A binder for this FHA domain-containing protein from Eubacteriales faces a mixed chemical problem. The site is a stretch of beta strands and loops where greasy methionine, isoleucine and valine side chains lie among lysines and exposed backbone. Covering it means burying the grease without leaving polar groups stranded.

The target sequence: MTYVNNTHTMRVTRSLAMSSELSGAMICVRGAAVGKMIMLPSDKRMIVGRDSSVCNYAVSGLKVSRKHLEITYIGAMNKYRVVDYSSNGTFIGNHERLKKNYEYYLEPRTELKLGNSENIYKLK

The starting design, a 67-residue helical minibinder: GPPPPETEAELLERLQSGGEATAAELAMFSASELALHLRYVRRRGGYSSAYIRLVRRELREARRREQ

Modelled complex:
């Protein structure tokens, strides 16, 4: 995308434009949506869960909450900010459960398990 | 003529809903991930023939890079 911005400060505008144009991603590596790619533009929050009326990205699954988590790619850090809201948990690494309502900054290549092993996403 | 450019809001919605990715976006993924994606788009249906060809091209390029 060719980005054009007419704000009052070019240095700030250029920084924001670079941040907005950077993108992370995730891909489903296990579950019904295996192979589905989701792009995560920098600094744009995505709400994930079963309820498509509340969530930007709908995920099916008995253990997935209506509003399960939020995820934002932070381009300046090349990390993913994640907050768990779920009843059945969001898990990373070797079975570590995220504490509900806490902000975590996760590295690329981290796998997120939503509720159980039937919904696993790899962060890029 | 070509359709009007996507707004930022429309782009964000497409990306977060799992719509058709661009070549630049697909280039972020490894060959194994693109192979997984290709199987997904063929299985799911509803993706354009042009997109399937794009994913195949990007998969070939990823395999070449990883040799």
């Amino acid at each position: 995308m060719t980005y054009v911005n007419n704000t009052h400060t070019m240095r700030v505008t250029r920084s924001l434009a670079m941040s907005s144009e950077l993108s992370g991603a995730m891909i489903c590596v296990r579950g019904a949506a295996v192979g589905k790619m989701i792009m995560l533009p920098s600094d744009k929050r995505m709400i994930v869960g079963r309820d498509s009326s509340v969530c930007n990205y709908a995920v099916s699954g008995l253990k997935v909450s209506r509003k399960h988590l939020e995820i934002t790619y932070i381009g300046a850090m090349n990390k993913y900010r994640v907050v768990d809201y779920s009843s059945n948990g969001t898990f990373i690494g070797n079975h570590e459960r995220l504490k509900k309502n806490y902000e975590y900054y996760l590295e690329p290549r981290t796998e997120l398990k939503l509720g159980n092993s039937e919904n696993i996403y790899k962060l890029k | 003529g070509p359709p009007p450019p996507e707004t930022e809001a429309e782009l964000l919605e497409r990306l977060q809903s799992g719509g058709e990715a661009t070549a630049a976006e697909l280039a972020m993924f490894s060959a194994s991930e693109l192979a997984l994606h290709l199987r997904y788009v063929r299985r799911r249906g509803g993706y354009s023939s042009a997109y399937i060809r794009l994913v195949r091209r990007e998969l070939r390029e990823a395999r070449r890079r990883e040799q």

Every structure and outcome here is a computed estimate, and none has been measured. Each round edits the best binder so far, called the template.

## Round 1: Q16E and E25W

In the binder, Gln16 on helix 1 rests against target Met46, and Glu25 on helix 2 against target Met39. The Q16E/E25W variant is predicted to bind far worse. Its pose shifts, with Glu16 making no lasting contact and Trp25 only grazing target Ile38 and Met39. Either the new charge or the added bulk could be responsible.

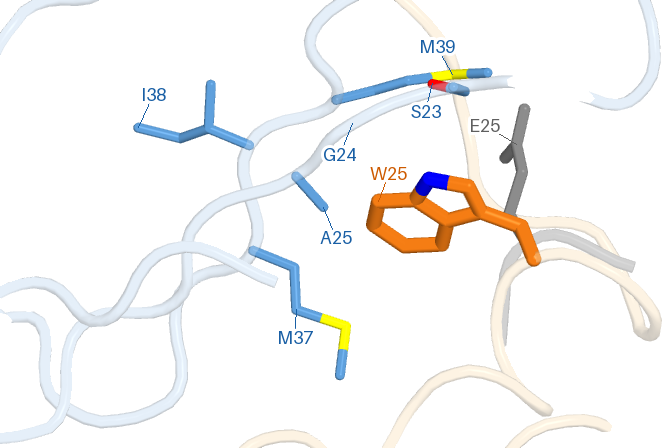
E25W, with the old side chain gray, the new one orange, and target residues including Met37, Ile38 and Met39 blue. These views use one predicted model apiece and draw its polar contacts as dashes; the description keeps to bonds found in a majority of the models.

## Round 2: L26F and F29I

Binder Leu26 on helix 2 touches target Met37, while Phe29 in the following loop nestles among target Ala25, Ile27, Met37, Met39 and Lys124. The expected effect is much weaker binding. No reliable pose emerges, perhaps because branched isoleucine cannot cover the ring's broad footprint, though Phe26 could also crowd the fit.

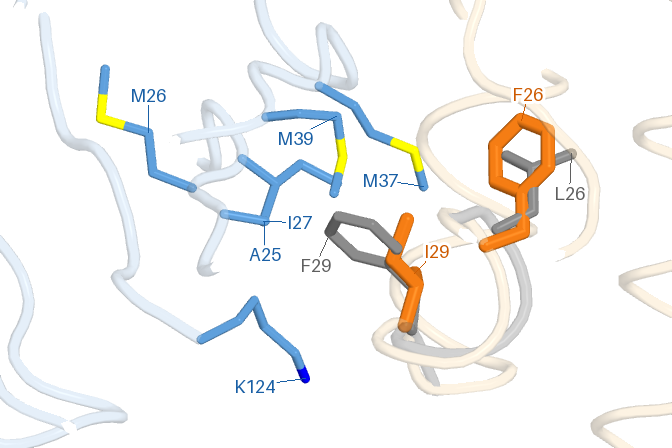
L26F and F29I overlaid on the template pose, near target Ile27, Met37 and Met39.

## Round 3: Q16M and H37L

Binder Gln16 touches target Met46, and His37 on helix 3 lies against target Met37 while hydrogen bonding to the Gly35 backbone. Predicted binding worsens sharply, and the binder's placement becomes uncertain. Leucine cannot make that hydrogen bond, which is a plausible cause.

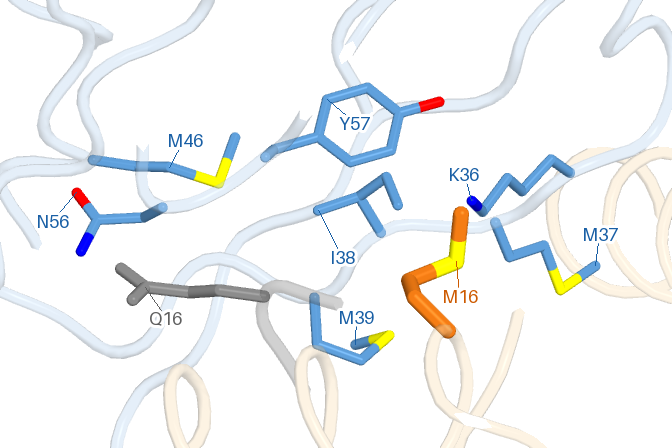
Q16M overlaid on the template pose, near target Met46, Asn56 and Tyr57.

## Round 4: M28F and F29L

Binder Met28 on helix 2 covers target Gly24 and Met39, beside the patch under binder Phe29. Modelled engagement falls far below the template's, with no dependable pose. An aromatic ring one position earlier apparently cannot stand in for the original arrangement.

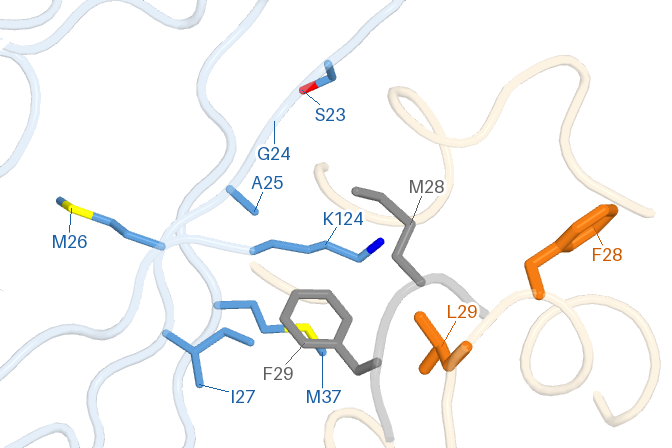
M28F and F29L with target Gly24, Ala25, Ile27 and Met37.

## Round 5: E8R and L36A

Binder Glu8 on helix 1 forms a salt bridge with target Lys44, and Leu36 on helix 3 meets target Val29 and Val34. The variant is predicted to bind far worse and finds no settled position. Arginine may repel the lysine, while alanine offers the valines little surface.

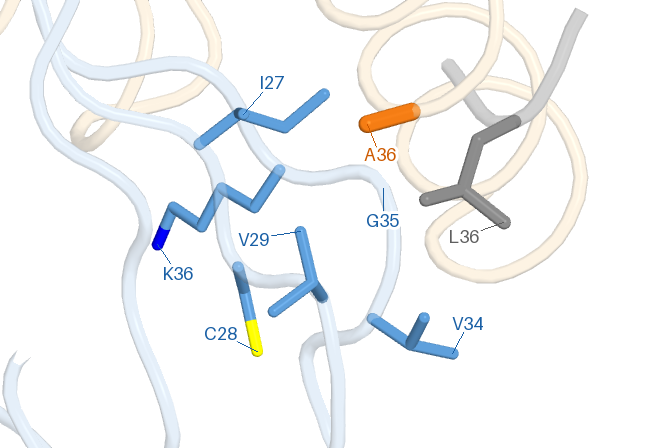
L36A overlaid on the template pose, near target Val29 and Val34.

## Round 6: E33D and Y40H

On binder helix 3, Glu33 lies against target Ile27 and pairs with Lys122 and Lys124, while Tyr40 covers the target from Ala33 to Lys36. The expected result is much weaker binding, and the pose is unresolved. Aspartate keeps the charge but may lack the reach, and histidine supplies a smaller, more polar ring.

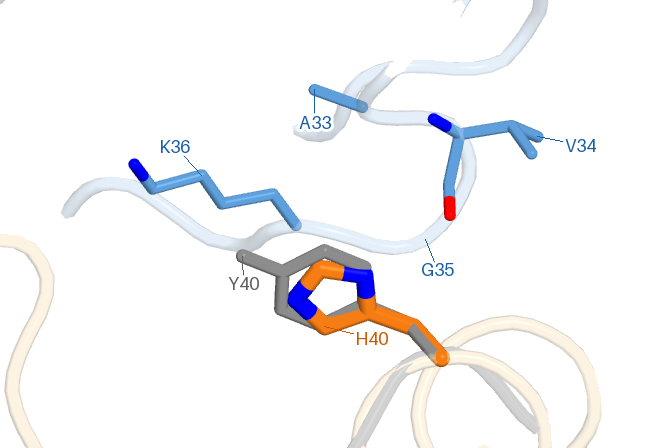
Y40H overlaid on the template pose, beside target Ala33 through Lys36.

## Round 7: Q16M and R43M

Binder Gln16 contacts target Met46, and Arg43 on helix 3 hydrogen bonds to the backbone of target Val34. Predicted binding worsens. Met16 now touches target Asn56, but Met43 has no regular partner, so the lost hydrogen bond is a likely cost. Since Q16M keeps a pose here, H37L looks more suspect in round 3.

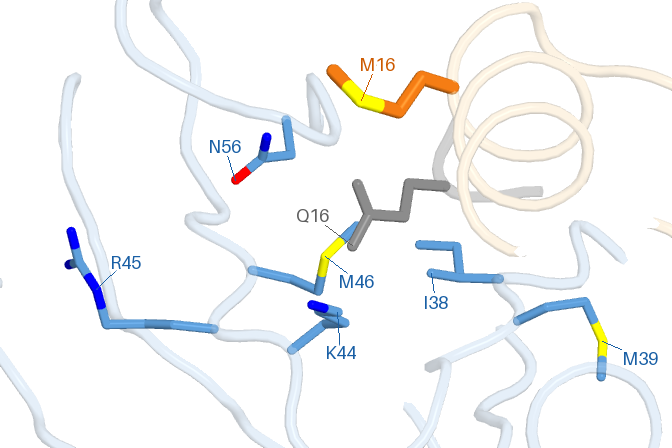
Q16M with target Lys44, Met46 and Asn56.

## Round 8: L15F and Q16A

On binder helix 1, Leu15 sits against target Met39 and Pro41, and Gln16 against target Met46. Computed engagement is comparable to the template's, so the starting design stays. Phe15 touches only target Met39, Ala16 loses contact, and binder Phe29 slips off Met39. Gln16 seems dispensable, unless the new ring compensates for it.

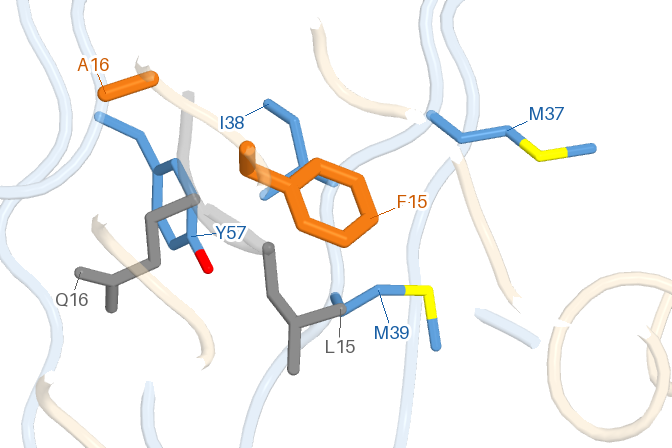
L15F and Q16A near target Ile38 and Met39, with the old binder overlaid on the new pose.

## Round 9: L36E and Y40F

Binder Leu36 touches target Val29 and Val34, and Tyr40 lies along target Ala33 to Lys36. This variant is predicted to bind far worse, with no trustworthy pose. A charge beside two valines is probably costly, although losing the tyrosine hydroxyl may matter too.

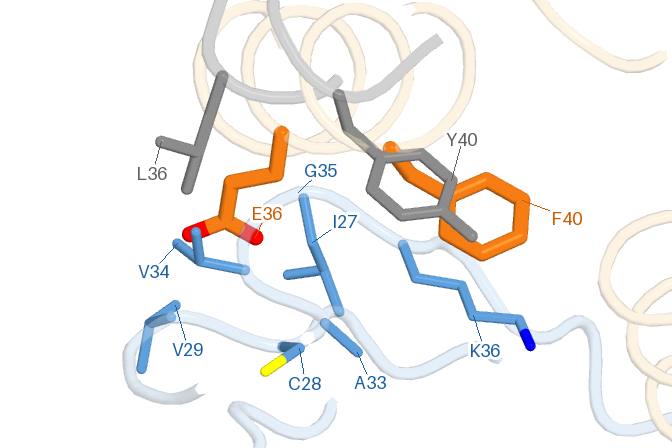
L36E and Y40F overlaid on the template pose, near target Val29, Val34 and Lys36.

## Round 10: E13K and A21L

Neither Glu13 on binder helix 1 nor Ala21 in the following loop consistently touches the target. The expected effect is stronger binding, and both edits enter the template. Leu21 reaches target Met37 and Met39, while Lys13 stays out of contact. Binder Leu26 and Leu36 give up target Met37 and Val29, respectively. Covering two flexible methionines with leucine is the likeliest gain, though the charge reversal is not tested separately.

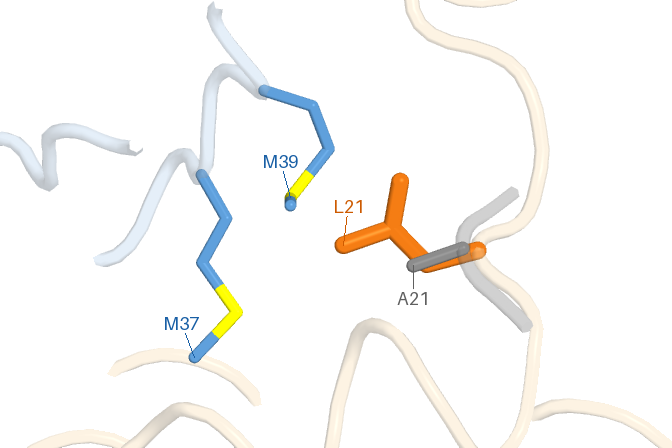
A21L with target Met37 and Met39.

## Round 11: E8Q and M28L

In the new template, Glu8 pairs with target Lys44, and Met28 covers target Gly24 and Met39. Predicted binding worsens. Gln8 makes no stable contact, Leu28 merely brushes the surface, and binder Leu15 loses target Pro41. Branched leucine may fit this spot less well than flexible methionine, and the salt bridge is also gone.

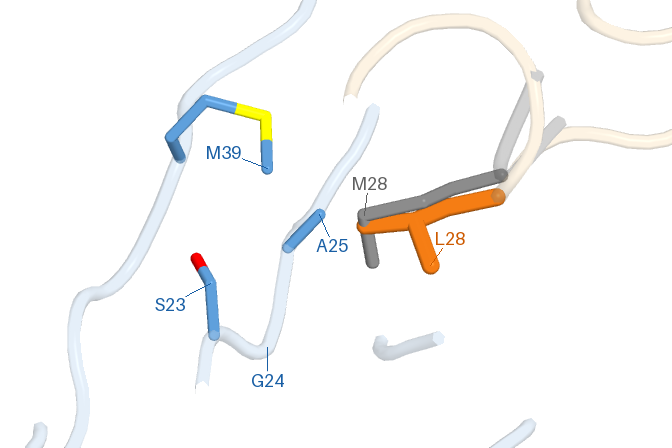
M28L with target Ser23, Gly24 and Met39.

## Round 12: F29L and Y40I

Binder Phe29 covers the patch around target Ile27 and Met37, and Tyr40 the stretch around target Gly35. Modelled engagement drops far below the template's, leaving no reliable pose. Flat rings may suit these surfaces better than smaller, branched side chains.

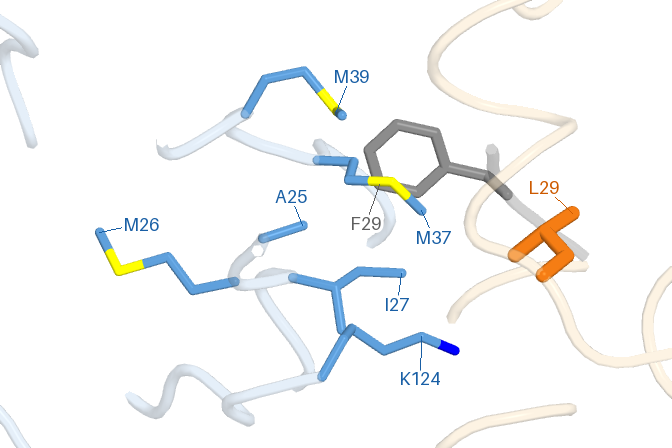
F29L with target Ala25, Ile27, Met37 and Met39.

## Round 13: E8Q and L15I

Binder Glu8 bridges to target Lys44, and Leu15 meets target Met39 and Pro41. The variant is predicted to bind about equally, and the template stands. Ile15 keeps both contacts, while Gln8 skims target Pro41, Ser42 and Lys44. The salt bridge thus appears expendable, which points toward M28L in round 11.

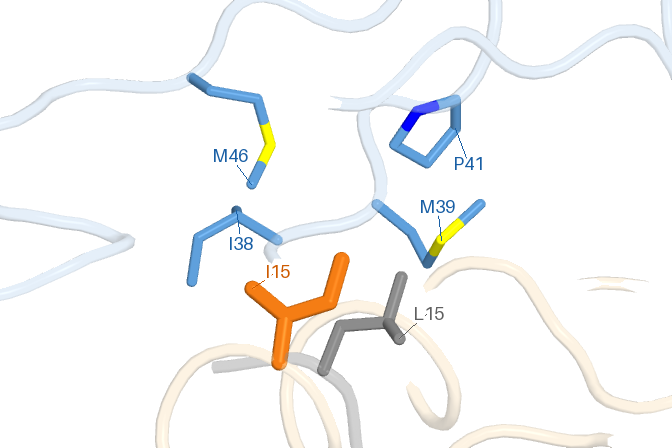
L15I with target Met39 and Pro41.

## Round 14: E8W and E33T

Binder Glu8 pairs with target Lys44, and Glu33 with target Lys122 and Lys124. Binding is expected to become much weaker, and no clear pose remains. Short, neutral threonine cannot replace the bridges from Glu33, which may explain the drop, but the bulky tryptophan could contribute.

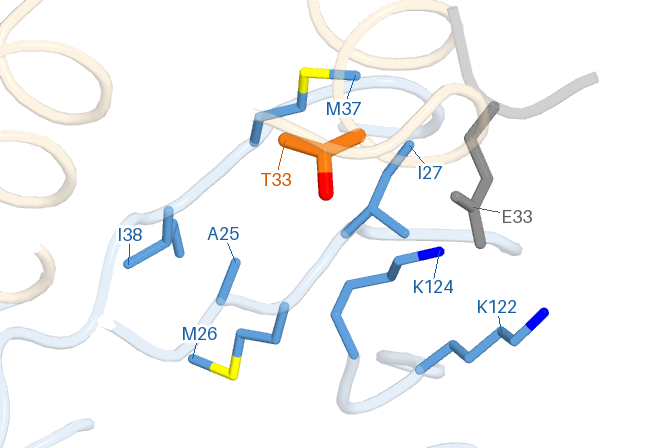
E33T overlaid on the template pose, near target Ile27, Lys122 and Lys124.

## Round 15: E33K and L36A

Binder Glu33 holds target Lys122 and Lys124, while Leu36 now only grazes the target around Ile27 and Val34. Predicted binding worsens greatly, without a credible placement. Repulsion between Lys33 and the target lysines is the natural suspect, although L36A also appears in the steep loss of round 5.

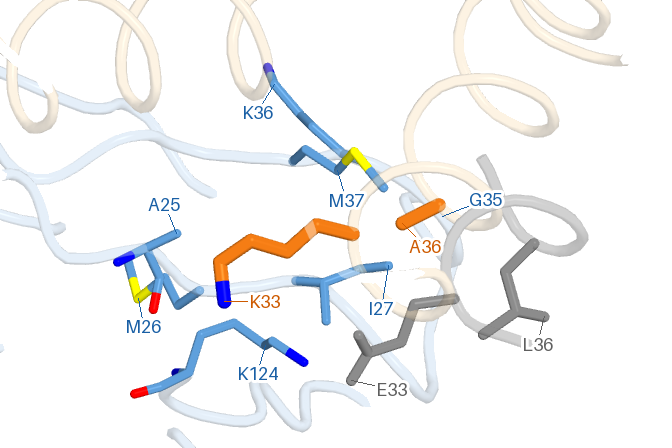
E33K and L36A overlaid on the template pose, near target Ile27, Gly35 and Lys124.

## Round 16: L36Q and R43K

Binder Leu36 makes light contact near target Val34, and Arg43 hydrogen bonds to the backbone of target Ala32 and Val34. Computed engagement is far below the template's, and the pose is uncertain. Lysine may not reproduce arginine's forked hydrogen bonding, and glutamine brings polarity to a greasy spot.

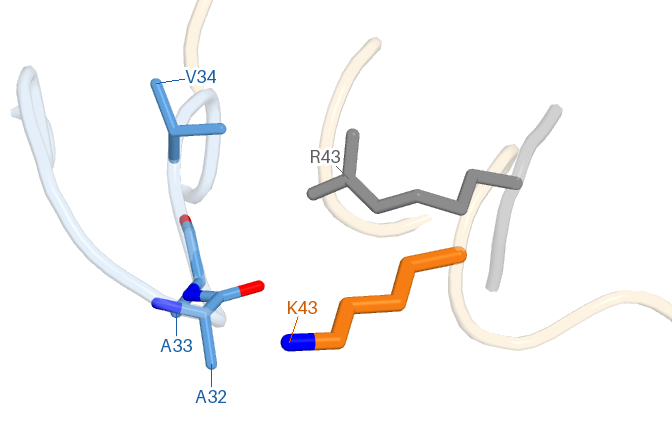
R43K overlaid on the template pose, beside target Ala32, Ala33 and Val34.

## Round 17: L12E and L15W

On binder helix 1, Leu12 touches target Pro41, and Leu15 touches target Met39 and Pro41. The variant is predicted to bind better and becomes the template. Trp15 spreads across target Ile38, Lys44, Arg45, Met46 and Asn56 and hydrogen bonds to the Met39 backbone. Glu12 hydrogen bonds to target Asn56, and binder Leu36 regains target Val29. Tryptophan offers both a broad ring and a hydrogen bond donor, which may explain why phenylalanine and isoleucine bring no such gain, but Glu12 may share the credit.

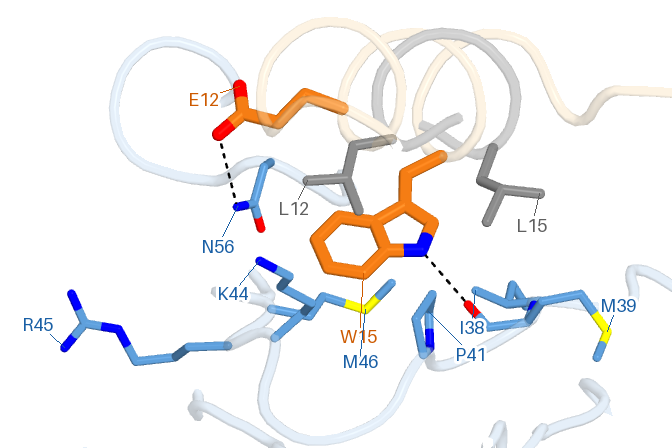
L12E and L15W with target Ile38, Met39, Met46 and Asn56.

## What the predictions favor

The best design overall carries L12E, E13K, L15W and A21L. It has a confidently modelled interface and is predicted to bind better than the start.

Its sequence: GPPPPETEAELEKRWQSGGELTAAELAMFSASELALHLRYVRRRGGYSSAYIRLVRRELREARRREQ

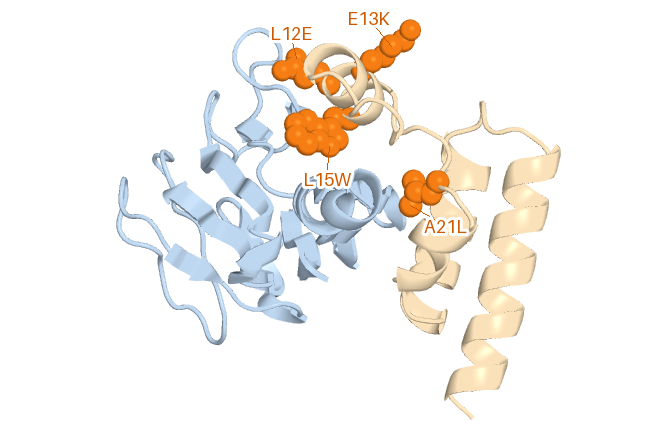
The final complex, with the target pale blue, the binder pale orange, and side chains that differ from the start as orange spheres.

Because the edits come in pairs, lessons about single positions are inferences. The predictions favor hydrophobic cover over target Ile27, Met37 and Met39, supplied by an aromatic ring at binder position 29, flexible methionine at 28 and leucine at 21. On helix 1, they favor tryptophan at 15 together with glutamate at 12, while Gln16 and the charge on Glu8 seem less important.

Along binder helix 3, they favor full-length glutamate at 33 for the target lysines, backbone hydrogen bonds from His37 and Arg43, leucine at 36 and tyrosine at 40. The changes to avoid are replacing the rings at 29 and 40 with branched side chains, shortening or reversing the acid at 33, making 36 small or polar, and trading backbone hydrogen bonds for grease alone.